Biochemist: The target is a DUF1801 domain-containing protein from an unclassified Chryseobacterium, possibly just one domain of it: MEQYNPFVDEYIEKSQEFAQPILAHIREVVHEVCPEIEEAIKWKFPTFMYKGKILCSMVSFKAYCSMGFWLHDDMKTIKNLETDVEKTNMFSLGKITKLEDLPSKPLLKKIILEAVELTEMGVKLKKASPSKVEIEVPDYFQKV

The starting binder is a nanobody: EVQLVESGGGLVQAGGSLRLSCVASGIISEDDMLAWYRQPPGNERDWVATIMDDITKYADSVKGRFTVSRDNAKNTLYLQMNSLEPEDTATYYCWDMTDEIWGQGTLVTVSS

Predicted complex (target, then binder):
Amino acid sequence: MEQYNPFVDEYIEKSQEFAQPILAHIREVVHEVCPEIEEAIKWKFPTFMYKGKILCSMVSFKAYCSMGFWLHDDMKTIKNLETDVEKTNMFSLGKITKLEDLPSKPLLKKIILEAVELTEMGVKLKKASPSKVEIEVPDYFQKV
Amino acid sequence: EVQLVESGGGLVQAGGSLRLSCVASGIISEDDMLAWYRQPPGNERDWVATIMDDITKYADSVKGRFTVSRDNAKNTLYLQMNSLEPEDTATYYCWDMTDEIWGQGTLVTVSS
Repeated sequence: MEQYNPFVDEYIEKSQEFAQPILAHIREVVHEVCPEIEEAIKWKFPTFMYKGKILCSMVSFKAYCSMGFWLHDDMKTIKNLETDVEKTNMFSLGKITKLEDLPSKPLLKKIILEAVELTEMGVKLKKASPSKVEIEVPDYFQKV
Repeated sequence: EVQLVESGGGLVQAGGSLRLSCVASGIISEDDMLAWYRQPPGNERDWVATIMDDITKYADSVKGRFTVSRDNAKNTLYLQMNSLEPEDTATYYCWDMTDEIWGQGTLVTVSS
């Protein structure tokens, strides 16, 4: 997995003009906070991977873009934000149409750093406390 | 080009169950992020559940009662709703995040 993925470059270039500087800024800040970050495309959106785990994603729609964190529900810095967006992994930061709609750069760095710390803790916890969810769903899709 | 059509709504007593369907006119793949939202009367749309690959996520208010699933061969997304409460009364919409397409909704009314 590459630190800078050309498909993320293409995604940004194909986005609406208003979104291109926003997505570029998010990408820059993620790399500043986490130099080991790797880029992928998942669900057709840029996804930032840390230690084999999804850290966060950024998305561009016709009218707005957003940034979502995989561990949203456990993040204190996000729960303190004033956002109208429903509780999903993809829409943690709400609707962003201009750079000013993002958290300030220092705050955005703090949010990303919390996600990094929780991802590292999640790796430890997952090895020590396996999930039982799959046992309770007999007709669900098989996992490999 | 993708159209989404919800069905399966109706009137149900509290404690009952319903299964909603959302049929897509295009092909649904595991790369698609698909979701259910609901809009209670006079309120905003609220997120209910998301499915992406084999991963599912749920709003706290529906965890343990609702199950989202999909059948890619039928291009259909499902929402199994059990132990329904009057607070679950809403118009339920499916959403294709990739194409930014909403269905037209199906009304669920839960009476006490």

Where do they meet?

Structural biologist: At a largely aromatic site that includes the target's Trp43, Phe45, Phe61, Trp70, Met90 and Phe91, along with Lys44 and Lys62. Numbering is sequential along each chain, with no antibody scheme. The binder's CDR1 touches target Trp43 and Lys44, CDR2 rests against both tryptophans, and CDR3 reaches the phenylalanines and lysines. All the structures and outcomes we discuss are computed predictions, unverified by experiment.

Biochemist: Each round mutates the best binder so far, the reference. What happens in round 1, with D53N and I55P in CDR2?

Structural biologist: The variant ranks worse. Binder Asp53 grazes target Trp43, and binder Ile55 lies against target Trp70. The variant cannot be placed reliably, so its contacts are unknown. Proline may distort the loop, but either mutation could be responsible.

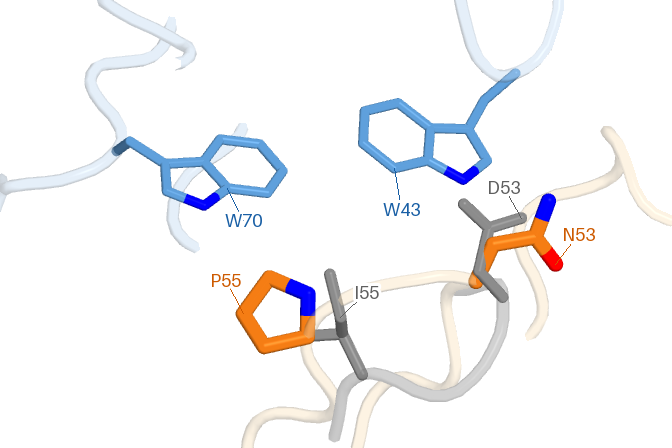
D53N and I55P near target Trp43 and Trp70, with old side chains gray, new ones orange and target residues blue. Dashes in these pictures mark polar contacts in a single prediction; some don't hold up in repeat predictions, and the text doesn't count them.

Biochemist: And D53F alone, in round 2?

Structural biologist: Computed binding goes down, and the starting design remains the reference. A ring next to target Trp43 might seem a good replacement for the aspartate's light touch, but no dependable pose emerges. Perhaps the position needs something small and polar.

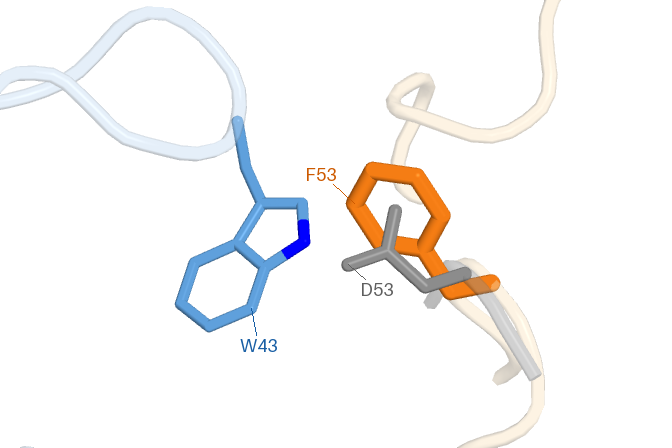
D53F beside target Trp43.

Biochemist: Round 3 moves to CDR3 with T98S.

Structural biologist: That is a better predicted binder and becomes the reference. Like the threonine, Ser98 sits against target Lys44, but it adds a hydrogen bond to the backbone of target Trp43. Losing the methyl group probably lets the hydroxyl get closer. The binder also shifts: its Asp99 gains a salt bridge to target Lys44, its Lys57 meets target Asn89, and its Trp47 makes a backbone hydrogen bond with target Glu86.

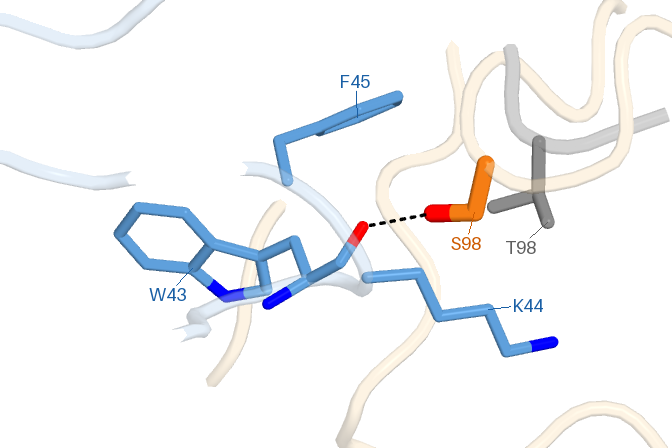
T98S with target Trp43, Lys44 and Phe45.

Biochemist: What about D53W in round 4?

Structural biologist: It is predicted to be very damaging. In the current reference, binder Asp53 both touches and hydrogen-bonds to target Trp43, whereas the variant has no trustworthy placement. As with phenylalanine, I suspect a bulky ring fits badly and cannot replace the carboxylate as a hydrogen-bond acceptor.

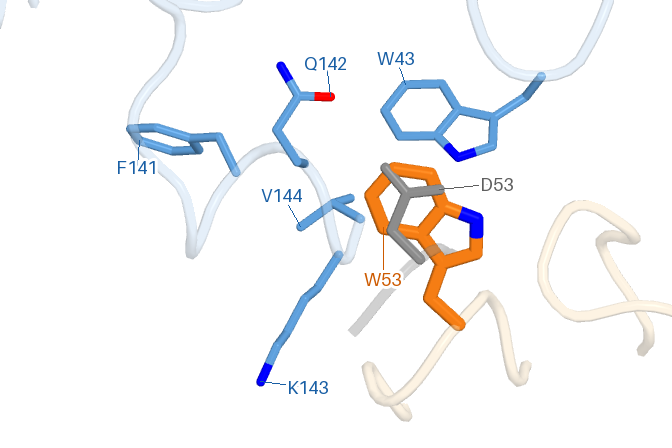
D53W with target Trp43 and the stretch from Phe141 to Val144.

Biochemist: Round 5 combines D32N in CDR1 with I55L.

Structural biologist: The pair is predicted to be helpful, and both are carried forward. Binder residue 32 gives up its salt bridge to target Lys44 and now only brushes that lysine and target Trp43. Leu55 keeps the isoleucine's contact with target Trp70. Target Glu86 loses its hydrogen bond with binder Trp47, but also its closeness to the like charge of binder Asp46. Less repulsion may help, though the contacts give no clear explanation and neither mutation can be credited alone.

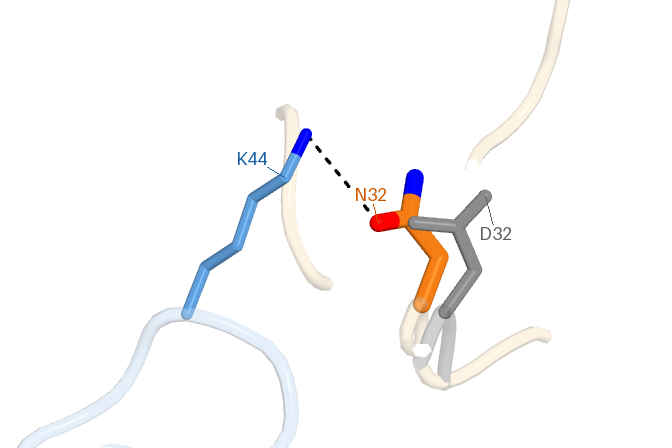
D32N beside target Lys44.

Biochemist: How do N32H and W95Y fare in round 6?

Structural biologist: They rank about the same, so the reference stays. His32 makes fuller contact with target Lys44, while Tyr95 in CDR3 only skims target Phe61, where tryptophan lies against both Phe61 and Phe91. The pose moves, bringing binder Trp47, Met52 and Leu55 against target Met90, Phe141 and Val137, respectively. The gains and losses may cancel.

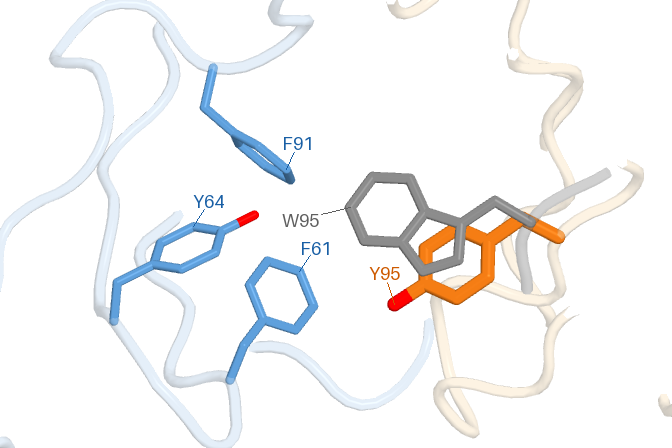
W95Y with target Phe61, Tyr64 and Phe91.

Biochemist: Round 7 is S98M.

Structural biologist: Computed binding falls sharply, with no reliable pose to inspect. Methionine lacks the hydroxyl that serine offers the backbone of target Trp43, and its length may crowd target Lys44.

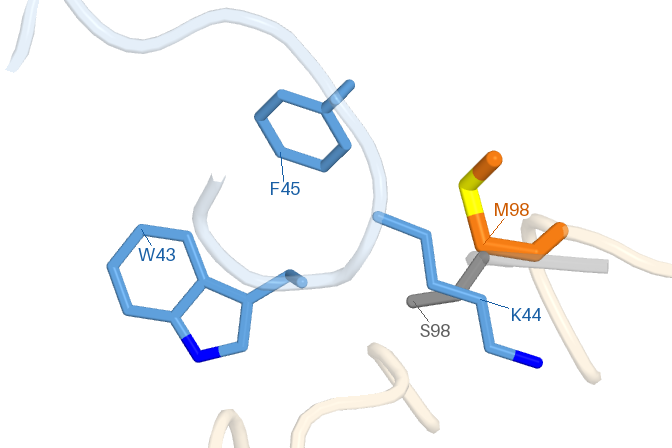
S98M with target Trp43, Lys44 and Phe45.

Biochemist: Round 8 introduces two arginines, D31R and M97R.

Structural biologist: The result is a far poorer predicted binder. In the reference, binder Asp31 hardly reaches target Trp43, while binder Met97 nestles against target Met90 and Phe91. The variant's placement is uncertain. Burying a charge in that oily patch could be costly, and either arginine might repel target Lys44, but their effects cannot be separated.

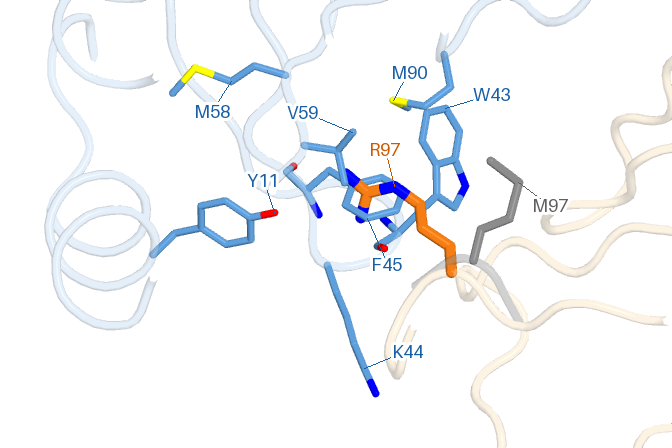
M97R, with the variant laid onto the reference pose, among target Trp43, Lys44, Phe45, Val59 and Met90.

Biochemist: And S29R with M52L in round 9?

Structural biologist: That ranks far worse. Binder Ser29 in CDR1 is just within reach of target Lys44, and binder Met52 spans target Trp43 and Trp70. No convincing complex is predicted after the change. Arginine might repel the lysine, or branched leucine might fit awkwardly by the tryptophans.

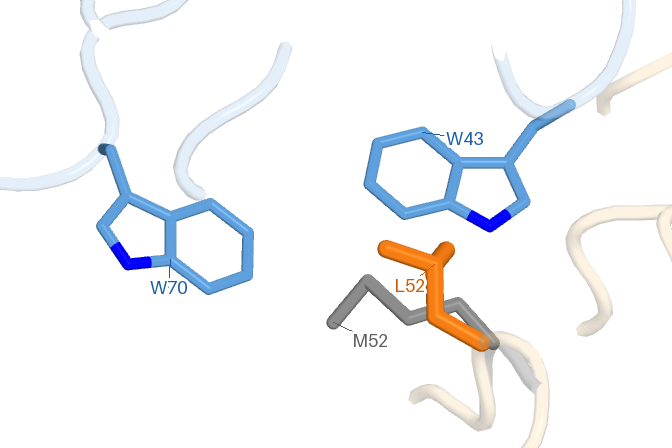
M52L, with the variant overlaid on the reference pose, beside target Trp43 and Trp70.

Biochemist: What does D99T do in round 10?

Structural biologist: It is predicted to be harmful. The salt bridge to target Lys44 disappears, and threonine finds no lasting partner. Binder Ser98 also loses its hydrogen bond to the target backbone, although binder Met97 picks up target Val59. I infer that the aspartate both pairs with the lysine and steadies its own loop.

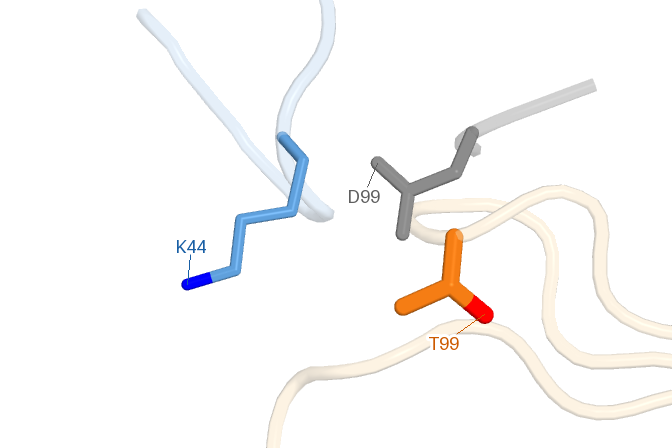
D99T beside target Lys44.

Biochemist: Round 11 pairs D31T with S98T.

Structural biologist: Computed binding drops a long way. The mutations alter a marginal contact with target Trp43 at binder position 31 and the hydrogen-bonding serine at 98, leaving no credible pose. Restoring threonine plausibly undoes the gain of round 3, but D31T may contribute too.

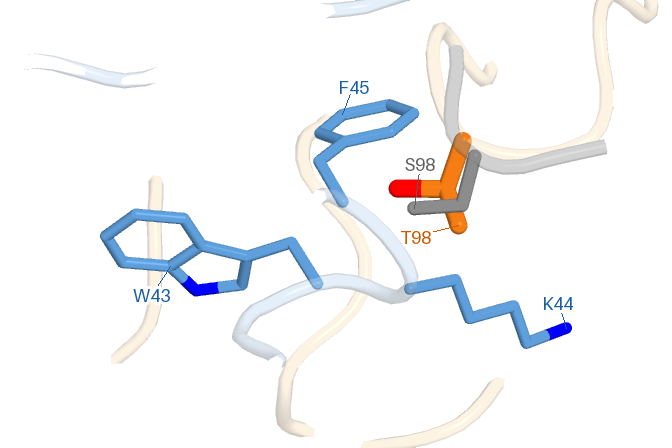
S98T with target Trp43, Lys44 and Phe45.

Biochemist: What of M52D and S98G in round 12?

Structural biologist: Together they are predicted to be severely damaging. Aspartate puts a charge where methionine touches target Trp43 and Trp70, and glycine removes the serine hydroxyl while probably loosening CDR3. Either could matter, and the new contacts cannot be read with confidence.

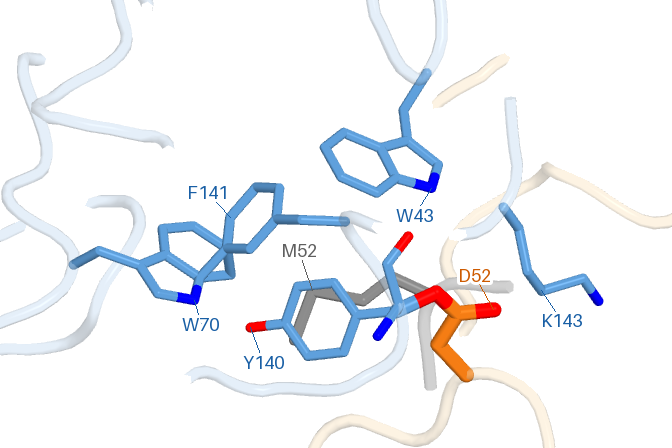
M52D with target Trp43, Trp70, Tyr140 and Phe141.

Biochemist: Round 13 makes M52A and L55M.

Structural biologist: Computed binding goes up, giving a new reference. Ala52 keeps contact with target Trp43 but lets go of Trp70, which binder Met55 covers as leucine does. The pose shifts, and binder Lys57 gains a salt bridge with target Asp73. A smaller residue at 52 and a flexible one at 55 may together let CDR2 settle differently.

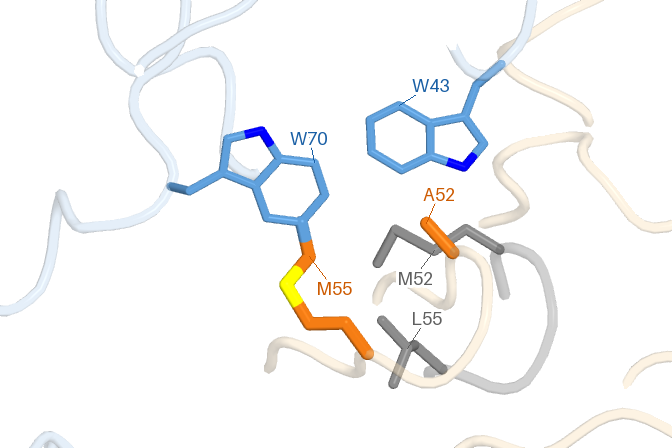
M52A and L55M beside target Trp43 and Trp70.

Biochemist: How about W95F in round 14?

Structural biologist: It is predicted to be advantageous and is kept. Phenylalanine preserves the tryptophan's contact with target Phe61, and binder Glu100 now rests against target Lys62. The smaller ring may let CDR3 sit closer. Tyrosine brings no such gain in round 6, but it carries a hydroxyl and comes with a second mutation.

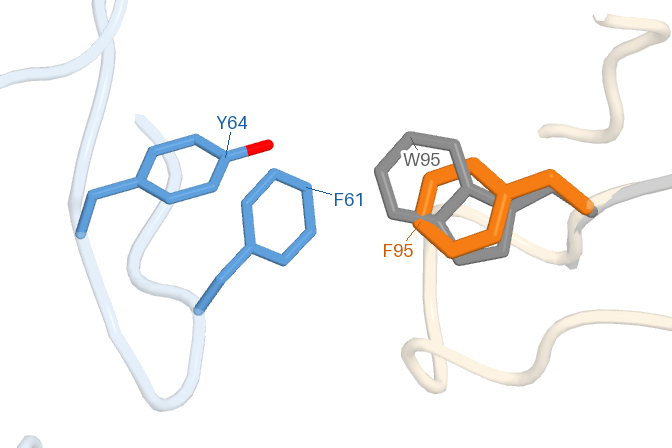
W95F with target Phe61 and Tyr64.

Biochemist: Round 15 brings M97V and S98Y.

Structural biologist: That variant is a much poorer predicted binder. Val97 touches target Phe45, Phe61, Met90 and Phe91, where methionine touches only Phe91, and binder Tyr37 reaches target Met90. Tyr98 lies against target Lys44 and Phe45, but loses the serine's hydrogen bond. Binder Met33, Met55 and Phe95 also part from target Met90, Trp43 and Phe61, respectively. The new packing seems to come at the expense of the wider fit.

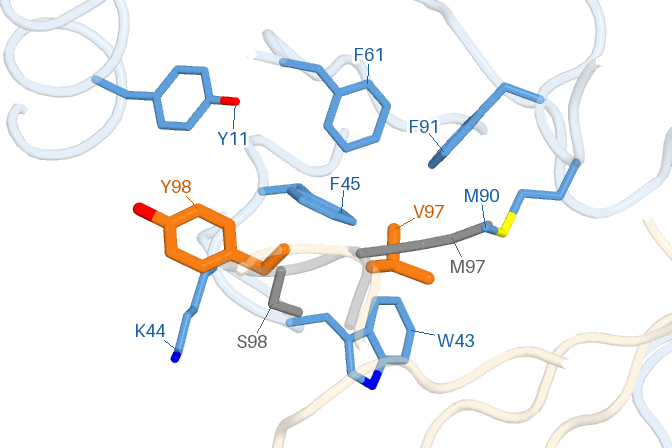
M97V and S98Y among target Trp43, Lys44, Phe45, Phe61, Met90 and Phe91.

Biochemist: Which design is best overall?

Structural biologist: The one from round 14, carrying D32N, M52A, I55M, W95F and T98S relative to the start: EVQLVESGGGLVQAGGSLRLSCVASGIISEDNMLAWYRQPPGNERDWVATIADDMTKYADSVKGRFTVSRDNAKNTLYLQMNSLEPEDTATYYCFDMSDEIWGQGTLVTVSS

It ranks far better than the starting design, and its interface is predicted with moderate confidence.

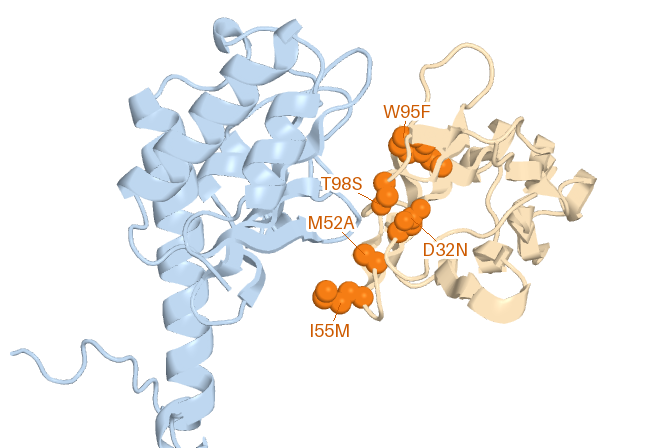
The final complex, with the target pale blue, the binder pale orange and side chains that differ from the start as orange spheres.

Biochemist: So what does this target want from a binder?

Structural biologist: The predictions favor moderately sized hydrophobic groups on its aromatic surface, held by well-placed polar contacts. In CDR3, that means phenylalanine at 95 for target Phe61, serine at 98 for the backbone of target Trp43, and aspartate at 99 for target Lys44. Single mutations support all three, as well as aspartate at 53 in CDR2 beside target Trp43.

Alanine at binder position 52 and methionine at 55 suit the target's tryptophans, though they are favored only as a pair. The best model also sets binder Met33 and Met97 against the hydrophobic patch, binder Glu100 against target Phe61 and Lys62, and binder Lys57 and Lys63 in salt bridges with target Asp73, but none of these is tested alone.

The predictions argue against large rings at binder position 53, anything bulkier than serine at 98, and losing the charge at 99. Less certainly, since these come from paired mutations, they disfavor proline at 55 and charges at 52 or 97.